Client: A phenylalanine sits on a loop of my target, a YtkA-like domain-containing protein from Betaproteobacteria, and I have a nanobody design that covers it.

The target is: MRLRSALAGLLIAAPALACDPGLPGGDAARIEGQRYVLAWRPRPAPIRLGEFFALEIAVCARDGASVPTMLRVDAQMPEHRHGMNYRPSVARAGEGRFVASGLLFHMPGRWELAFDLRAAEHGETLRASVTIP

The starting nanobody is: EVQLVESGGGLVQPGGSLRLSCAASGRTSSIQLVGWFRQAPGQEREFVALILWSSGFTDYSDSAKGRFTISRDNAKNTVYLQMNSLKPEDTGVYFCAAIARGTRKFAYWGQGTQVTVSS

Co-folded model of the target and the binder:
């Protein structure tokens, strides 16, 4: 009688995502949505109170989703119900690549970035929190 | 307080140029930086360019790089936006705004000047 339950430690890994947005460097944050996977990072890093920054953004579409044609970026403080009172400018920087410019976090606390992705037939909003001390 | 007044907008054909002015008055010694923003119909204001008051360092949105130049005339307390190679998507109301000492945000805004790029 030999008990071979050692394979019970084999983790059933979640299915590997087919899409990897491929933002180079080790400092990118990742958001996994239903249609899209998005990686982003600030430039400069870290985000500092009262200092302008940009976001480098990479997006890939999961199976069955169209490549996004537009990205809008917004930043709000949900607990204070206000934001920057303007939107950053977003430009394409390549296939699935975007740069958002002109962000400024003027108060300490929790900020929420919203990434509104649009394709011809679909859209998805992805969100990330950033806390400024 | 600080007051900002934009001028120089108008109707221009694609490929054309305009120079916008932002005249600052009031407590101008408190200004730390000035930015230009634009607002297309039905949209929020969008960042275009900025200039740091003391150092003169500049930064631009990606859509403005290579086409627009922000500058300042210290003697006139005026900030300019030279806009070249204009495209229909540059159409909108252009605002200047200032961050003053102690605010850490754009607290002072001009009334805006209309730029229309149309054939």

How do they meet?

Consultant: Every structure and outcome here is a computed prediction, not a measurement. Numbering is sequential along each chain, not an antibody scheme. That phenylalanine, target Phe52, lies against binder Leu33 in CDR1, Leu50 in CDR2 and Phe106 in CDR3. Target Tyr86 meets the binder's Phe106 and framework residues Phe37, Arg45 and Phe47.

Client: I'm considering the variant with Leu33Pro and Phe106Ile. Does it bind better or worse than the start?

Consultant: Worse; predicted binding drops. Both original residues touch target Phe52, and the variant has no reliable pose. Proline may distort CDR1, while isoleucine gives up an aromatic ring.

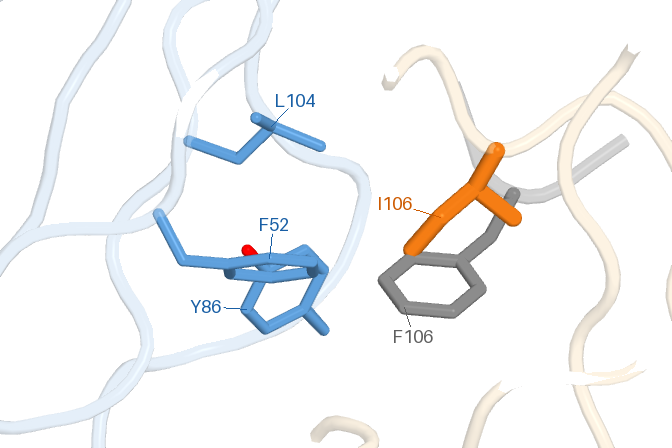
Binder Phe106Ile near target Phe52, Tyr86 and Leu104, with the old side chain gray, the new one orange and target residues blue. In every panel, a dashed line is a polar contact in that particular model; the description keeps to bonds found in a majority of the models.

Client: Tell me whether Leu33Phe with Phe106Tyr affects binding.

Consultant: It seems to: predicted binding weakens sharply. The model cannot place this variant with confidence. Extra bulk and a hydroxyl may be hard to accommodate around target Phe52 and Tyr86.

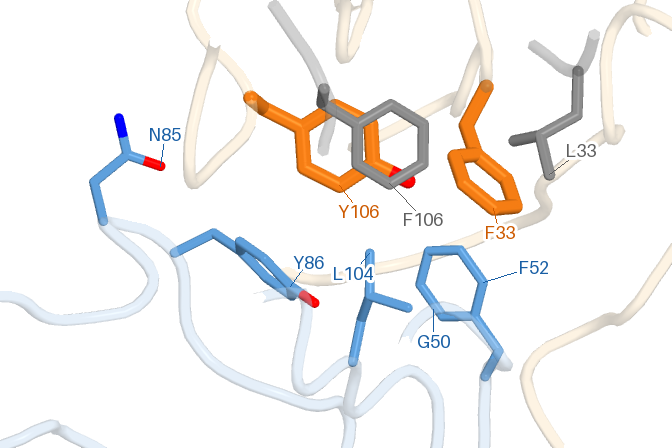
Binder Phe106Tyr and Leu33Phe near target Phe52, Asn85 and Tyr86.

Client: Do Ile99Val and Phe106Pro strengthen the binder's hold?

Consultant: No, predicted binding gets weaker. Binder Ile99, in CDR3, only grazes target Phe52 and Leu104, so losing the ring at 106 and constraining the backbone seems the likelier cause. No dependable pose shows the new contacts.

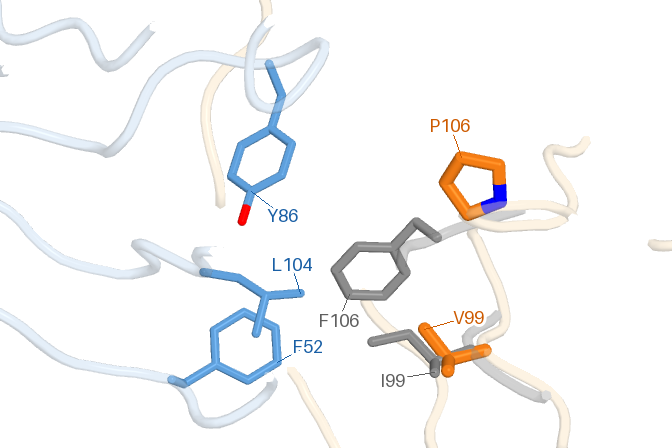
Binder Phe106Pro and Ile99Val, overlaid on the earlier pose, near target Phe52, Tyr86 and Leu104.

Client: True or false: Leu50Val with Leu52Ile makes a weaker binder.

Consultant: False, it is predicted to be much stronger, and becomes the running best. Binder Val50 touches target Phe52 as leucine does, while binder residue 52, also in CDR2, has no lasting contact either way. The shorter valine may let the ring settle more comfortably, though the mutations aren't separated.

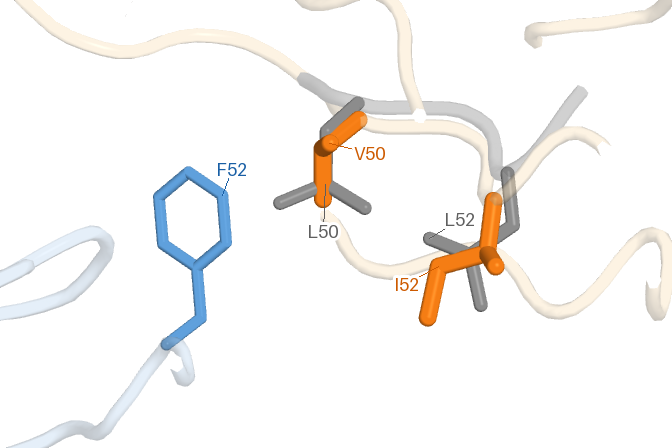
Binder Leu50Val and Leu52Ile with target Phe52.

Client: Would a variant with Val50Leu and Ser55Gly bind better or worse than the running best?

Consultant: Worse; modelled binding drops, despite a new hydrogen bond from binder Arg45 to target Asn85. Binder position 55 in CDR2 makes no steady contact before or after, so suspicion falls on leucine returning against target Phe52.

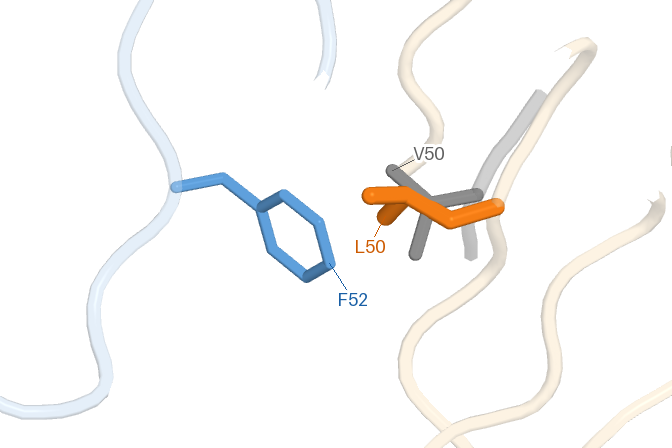
Binder Val50Leu beside target Phe52.

Client: Does Val50Leu affect binding when paired with Ile99Val?

Consultant: It seems to: computed binding weakens greatly. Leucine still meets target Phe52, but binder residue 99 loses its faint touch on target Leu104, and binder Asp62 leaves target Val99. That distant loss may mean the binder sits differently.

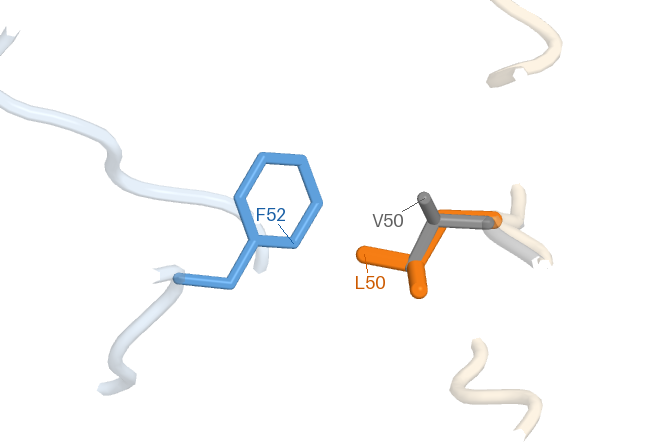
Binder Val50Leu with target Phe52.

Client: Do Leu33Val, Val50Leu and Ser54Gly together strengthen binding?

Consultant: No, predicted binding stays roughly where it is, and the running best stands. Binder positions 33 and 50 keep touching target Phe52, position 54 in CDR2 stays out of steady contact, and binder Asp62 again leaves target Val99. Perhaps a smaller residue at 33 offsets a larger one at 50.

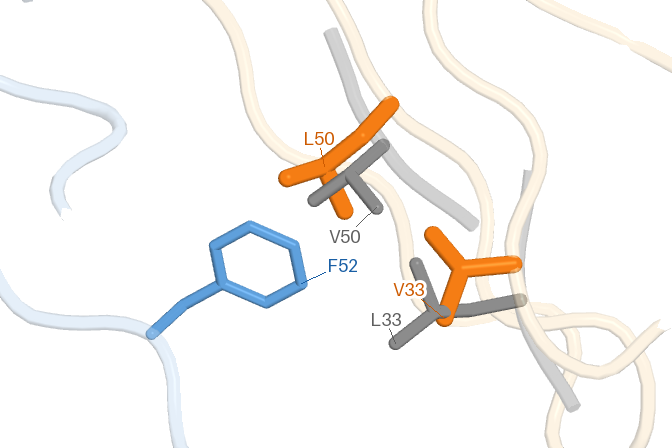
Binder Val50Leu and Leu33Val around target Phe52.

Client: True or false: Leu33Met, Phe57Ser and Arg101Ala weaken the binder.

Consultant: False, it is predicted to be stronger, and all three carry forward. Binder Met33 takes over leucine's contact with target Phe52, and its flexible, unbranched chain may fit the ring better. Binder positions 57 in CDR2 and 101 in CDR3 have no stable contacts in either form, but could contribute indirectly.

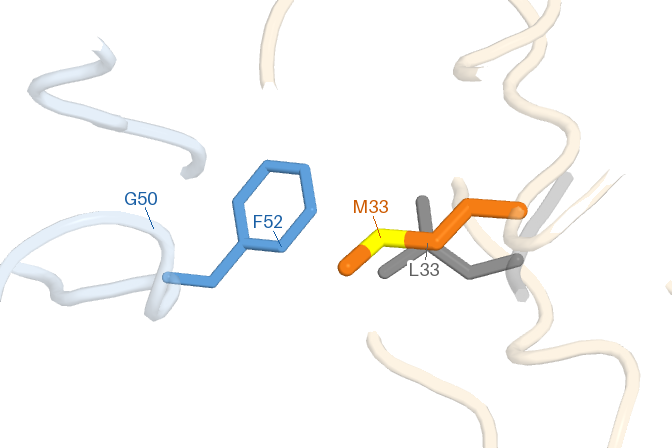
Binder Leu33Met near target Gly50 and Phe52.

Client: If I order Ile99Val, Lys105Arg and Phe106Leu together, should I expect better or worse binding?

Consultant: Worse; expected binding drops. In the binder's CDR3, Val99 still brushes target Leu104, and Arg105 keeps lysine's contact with target His106. Binder Leu106 retains target Tyr86 but trades Phe52 for Leu104, suggesting that leucine cannot span both aromatic rings.

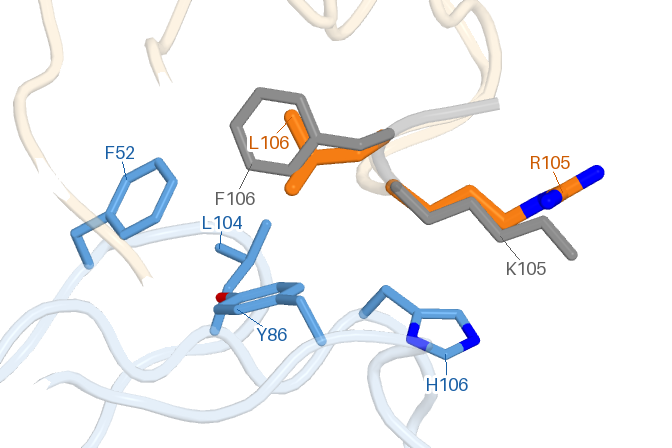
Binder Phe106Leu and Lys105Arg near target Phe52, Tyr86, Leu104 and His106.

Client: Tell me whether Val50Leu and Ser55Gly affect binding now that Met33 is present.

Consultant: They seem to: predicted binding weakens greatly. Binder residue 50 stays on target Phe52 and residue 55 remains uninvolved, but binder Phe106 shifts from target Tyr86 to Leu104. The longer leucine may disturb the whole hydrophobic cluster.

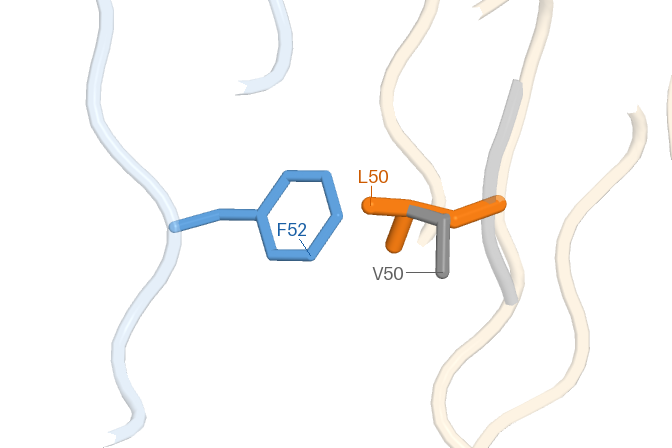
Binder Val50Leu next to target Phe52.

Client: Do Arg104Ser, Lys105Leu and Phe106Trp tighten the hold?

Consultant: No, modelled binding gets much weaker. Binder Arg104, in CDR3, rests against target Leu49 and His106; serine leaves only a backbone hydrogen bond to His106. Binder Leu105 keeps the His106 contact, and Trp106 keeps target Phe52 and Tyr86, adding a backbone hydrogen bond to Asn85. Lost arginine packing or tryptophan's bulk may outweigh those bonds.

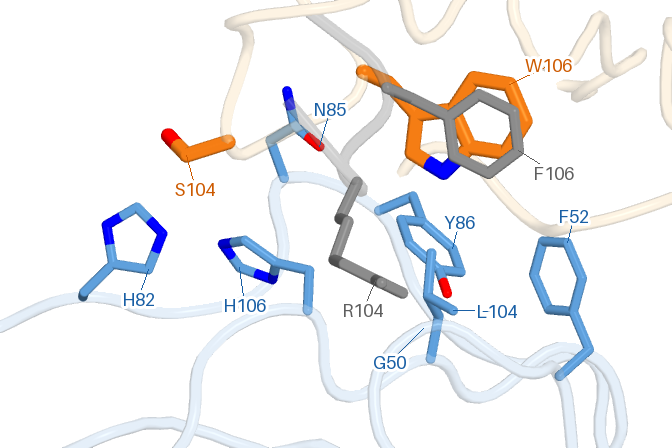
Binder Phe106Trp and Arg104Ser near target Phe52, Asn85, Tyr86 and His106.

Client: True or false: Arg104Met with Phe106Tyr weakens binding.

Consultant: True, it is predicted to be far weaker. Binder Met104 swaps packing against target Leu49 and His106 for His80 and Met107, with a backbone hydrogen bond to His106. Binder Tyr106 keeps target Tyr86 and gains a backbone hydrogen bond to Asn85, but loses Phe52.

The interface appears to slide. Binder Met33 moves from target Phe52 to Leu104, while binder Ile52 and Asp59 arrive at that ring. Binder Lys105 and Asp62 lose target His106 and Val99, respectively.

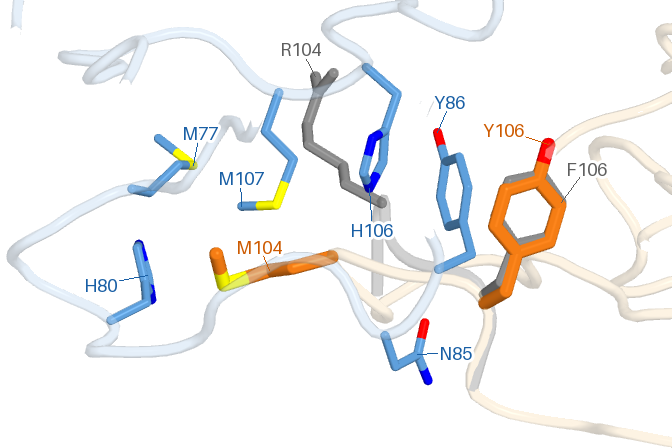
Binder Arg104Met and Phe106Tyr, with the old binder overlaid on the new pose, near target His80, Tyr86, His106 and Met107.

Client: Is Met33Phe with Phe106Leu better or worse than the running best?

Consultant: Worse; computed binding drops. Binder Phe33 still reaches target Phe52, but binder Leu106 gives up both target rings and merely skims Met84 and Asn85, plausibly leaving a gap. Binder Asp62 also parts from target Val99.

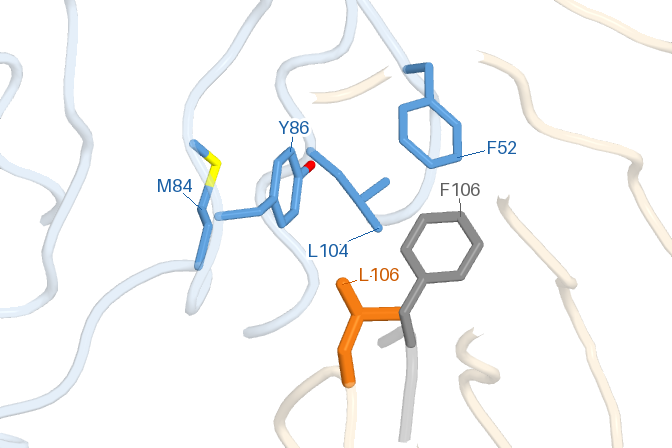
Binder Phe106Leu near target Phe52, Met84, Tyr86 and Leu104.

Client: Do Val50Ile, Lys105Gln and Phe106Thr affect binding?

Consultant: They seem to: predicted binding weakens severely. The original residues cover target Phe52, His106 and Tyr86, and no trustworthy pose emerges without them. Small, polar threonine is probably a poor substitute for a phenyl ring, though any of the mutations could contribute.

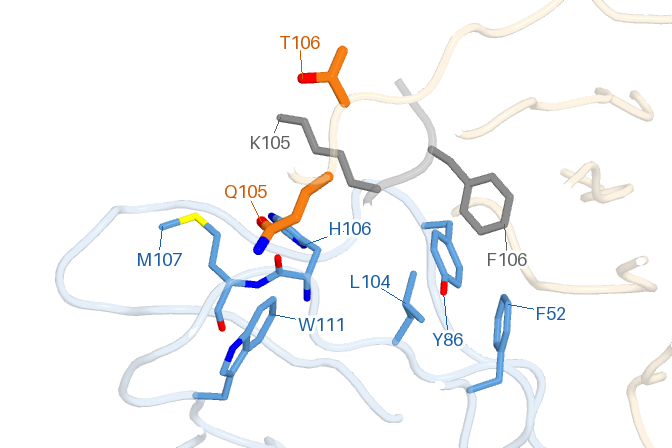
Binder Lys105Gln and Phe106Thr, overlaid on the earlier pose, near target Phe52, Tyr86 and His106.

Client: Does Met33Phe with Val50Thr strengthen binding?

Consultant: No, predicted binding gets weaker. Both positions still touch target Phe52, and binder Trp109 gains contact with target Asn85, so the contacts alone don't explain it. Threonine's hydroxyl may suit this greasy spot poorly, or phenylalanine may crowd it.

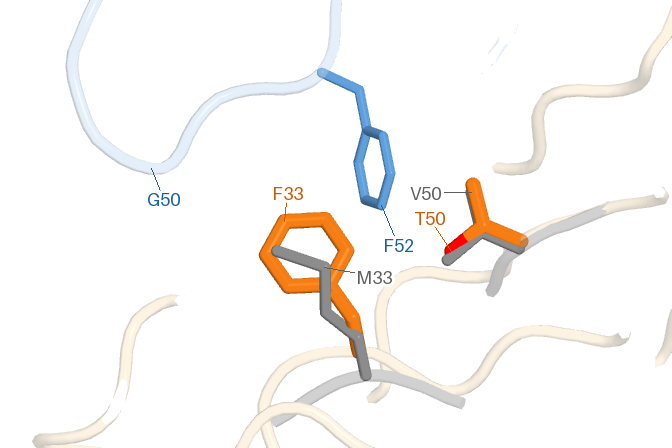
Binder Met33Phe and Val50Thr near target Gly50 and Phe52.

Client: True or false: Met33Thr with Lys105Tyr makes a weaker binder.

Consultant: False, it is predicted to be stronger, and becomes the running best. Binder Thr33 keeps target Phe52, and binder Tyr105 keeps target His106, offering the histidine a flat ring in place of a flexible, charged chain. Binder Ile52 now reaches target Phe52 too, perhaps because threonine leaves room. Either mutation could be responsible.

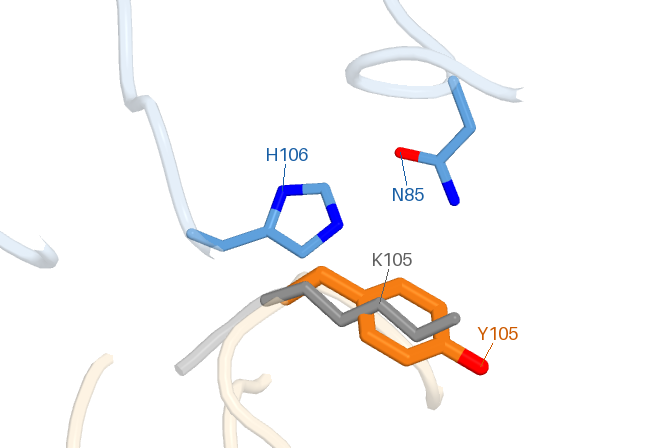
Binder Lys105Tyr near target Asn85 and His106.

Client: Which design is best overall?

Consultant: That one, predicted to bind far better than the start, with a confidently modelled interface. It carries Leu33Thr, Leu50Val, Leu52Ile, Phe57Ser, Arg101Ala and Lys105Tyr.

Its sequence is: EVQLVESGGGLVQPGGSLRLSCAASGRTSSIQTVGWFRQAPGQEREFVAVIIWSSGSTDYSDSAKGRFTISRDNAKNTVYLQMNSLKPEDTGVYFCAAIAAGTRYFAYWGQGTQVTVSS

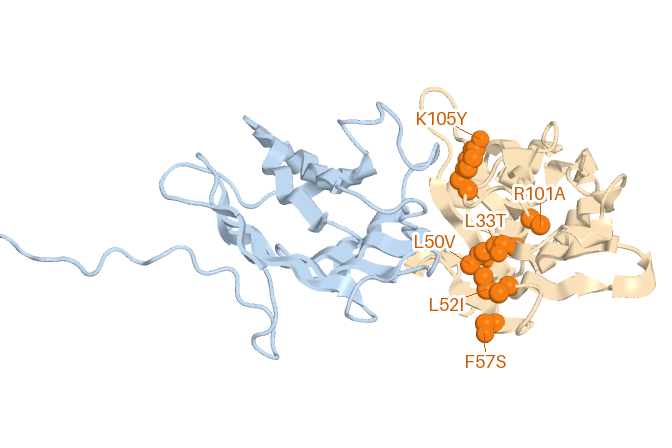
The whole final complex, with the target pale blue, the binder pale orange and side chains that differ from the start as orange spheres.

Client: What does this target want from a binder?

Consultant: The predictions favor a snug, largely nonpolar cradle for target Phe52, made from binder Thr33, Val50, Ile52 and Phe106. Position 50 seems to prefer compact valine, while 33 accepts methionine or threonine. Phenylalanine at 106 bridges target Phe52 and Tyr86, and every variant replacing it fares worse, though each carries other mutations.

They also favor binder Arg104's long chain against target Leu49 and His106, with Tyr105 beside that histidine. The binder's framework contacts are never varied: Phe37 and Phe47 meet target Tyr86, Glu44 forms a salt bridge with target Arg87, and the backbones of binder Arg45 and Phe47 hydrogen-bond to that arginine's backbone.

The predictions argue against phenylalanine or proline at binder position 33, larger or polar residues at 50, and giving up packing at 104 or 106, even where new hydrogen bonds appear.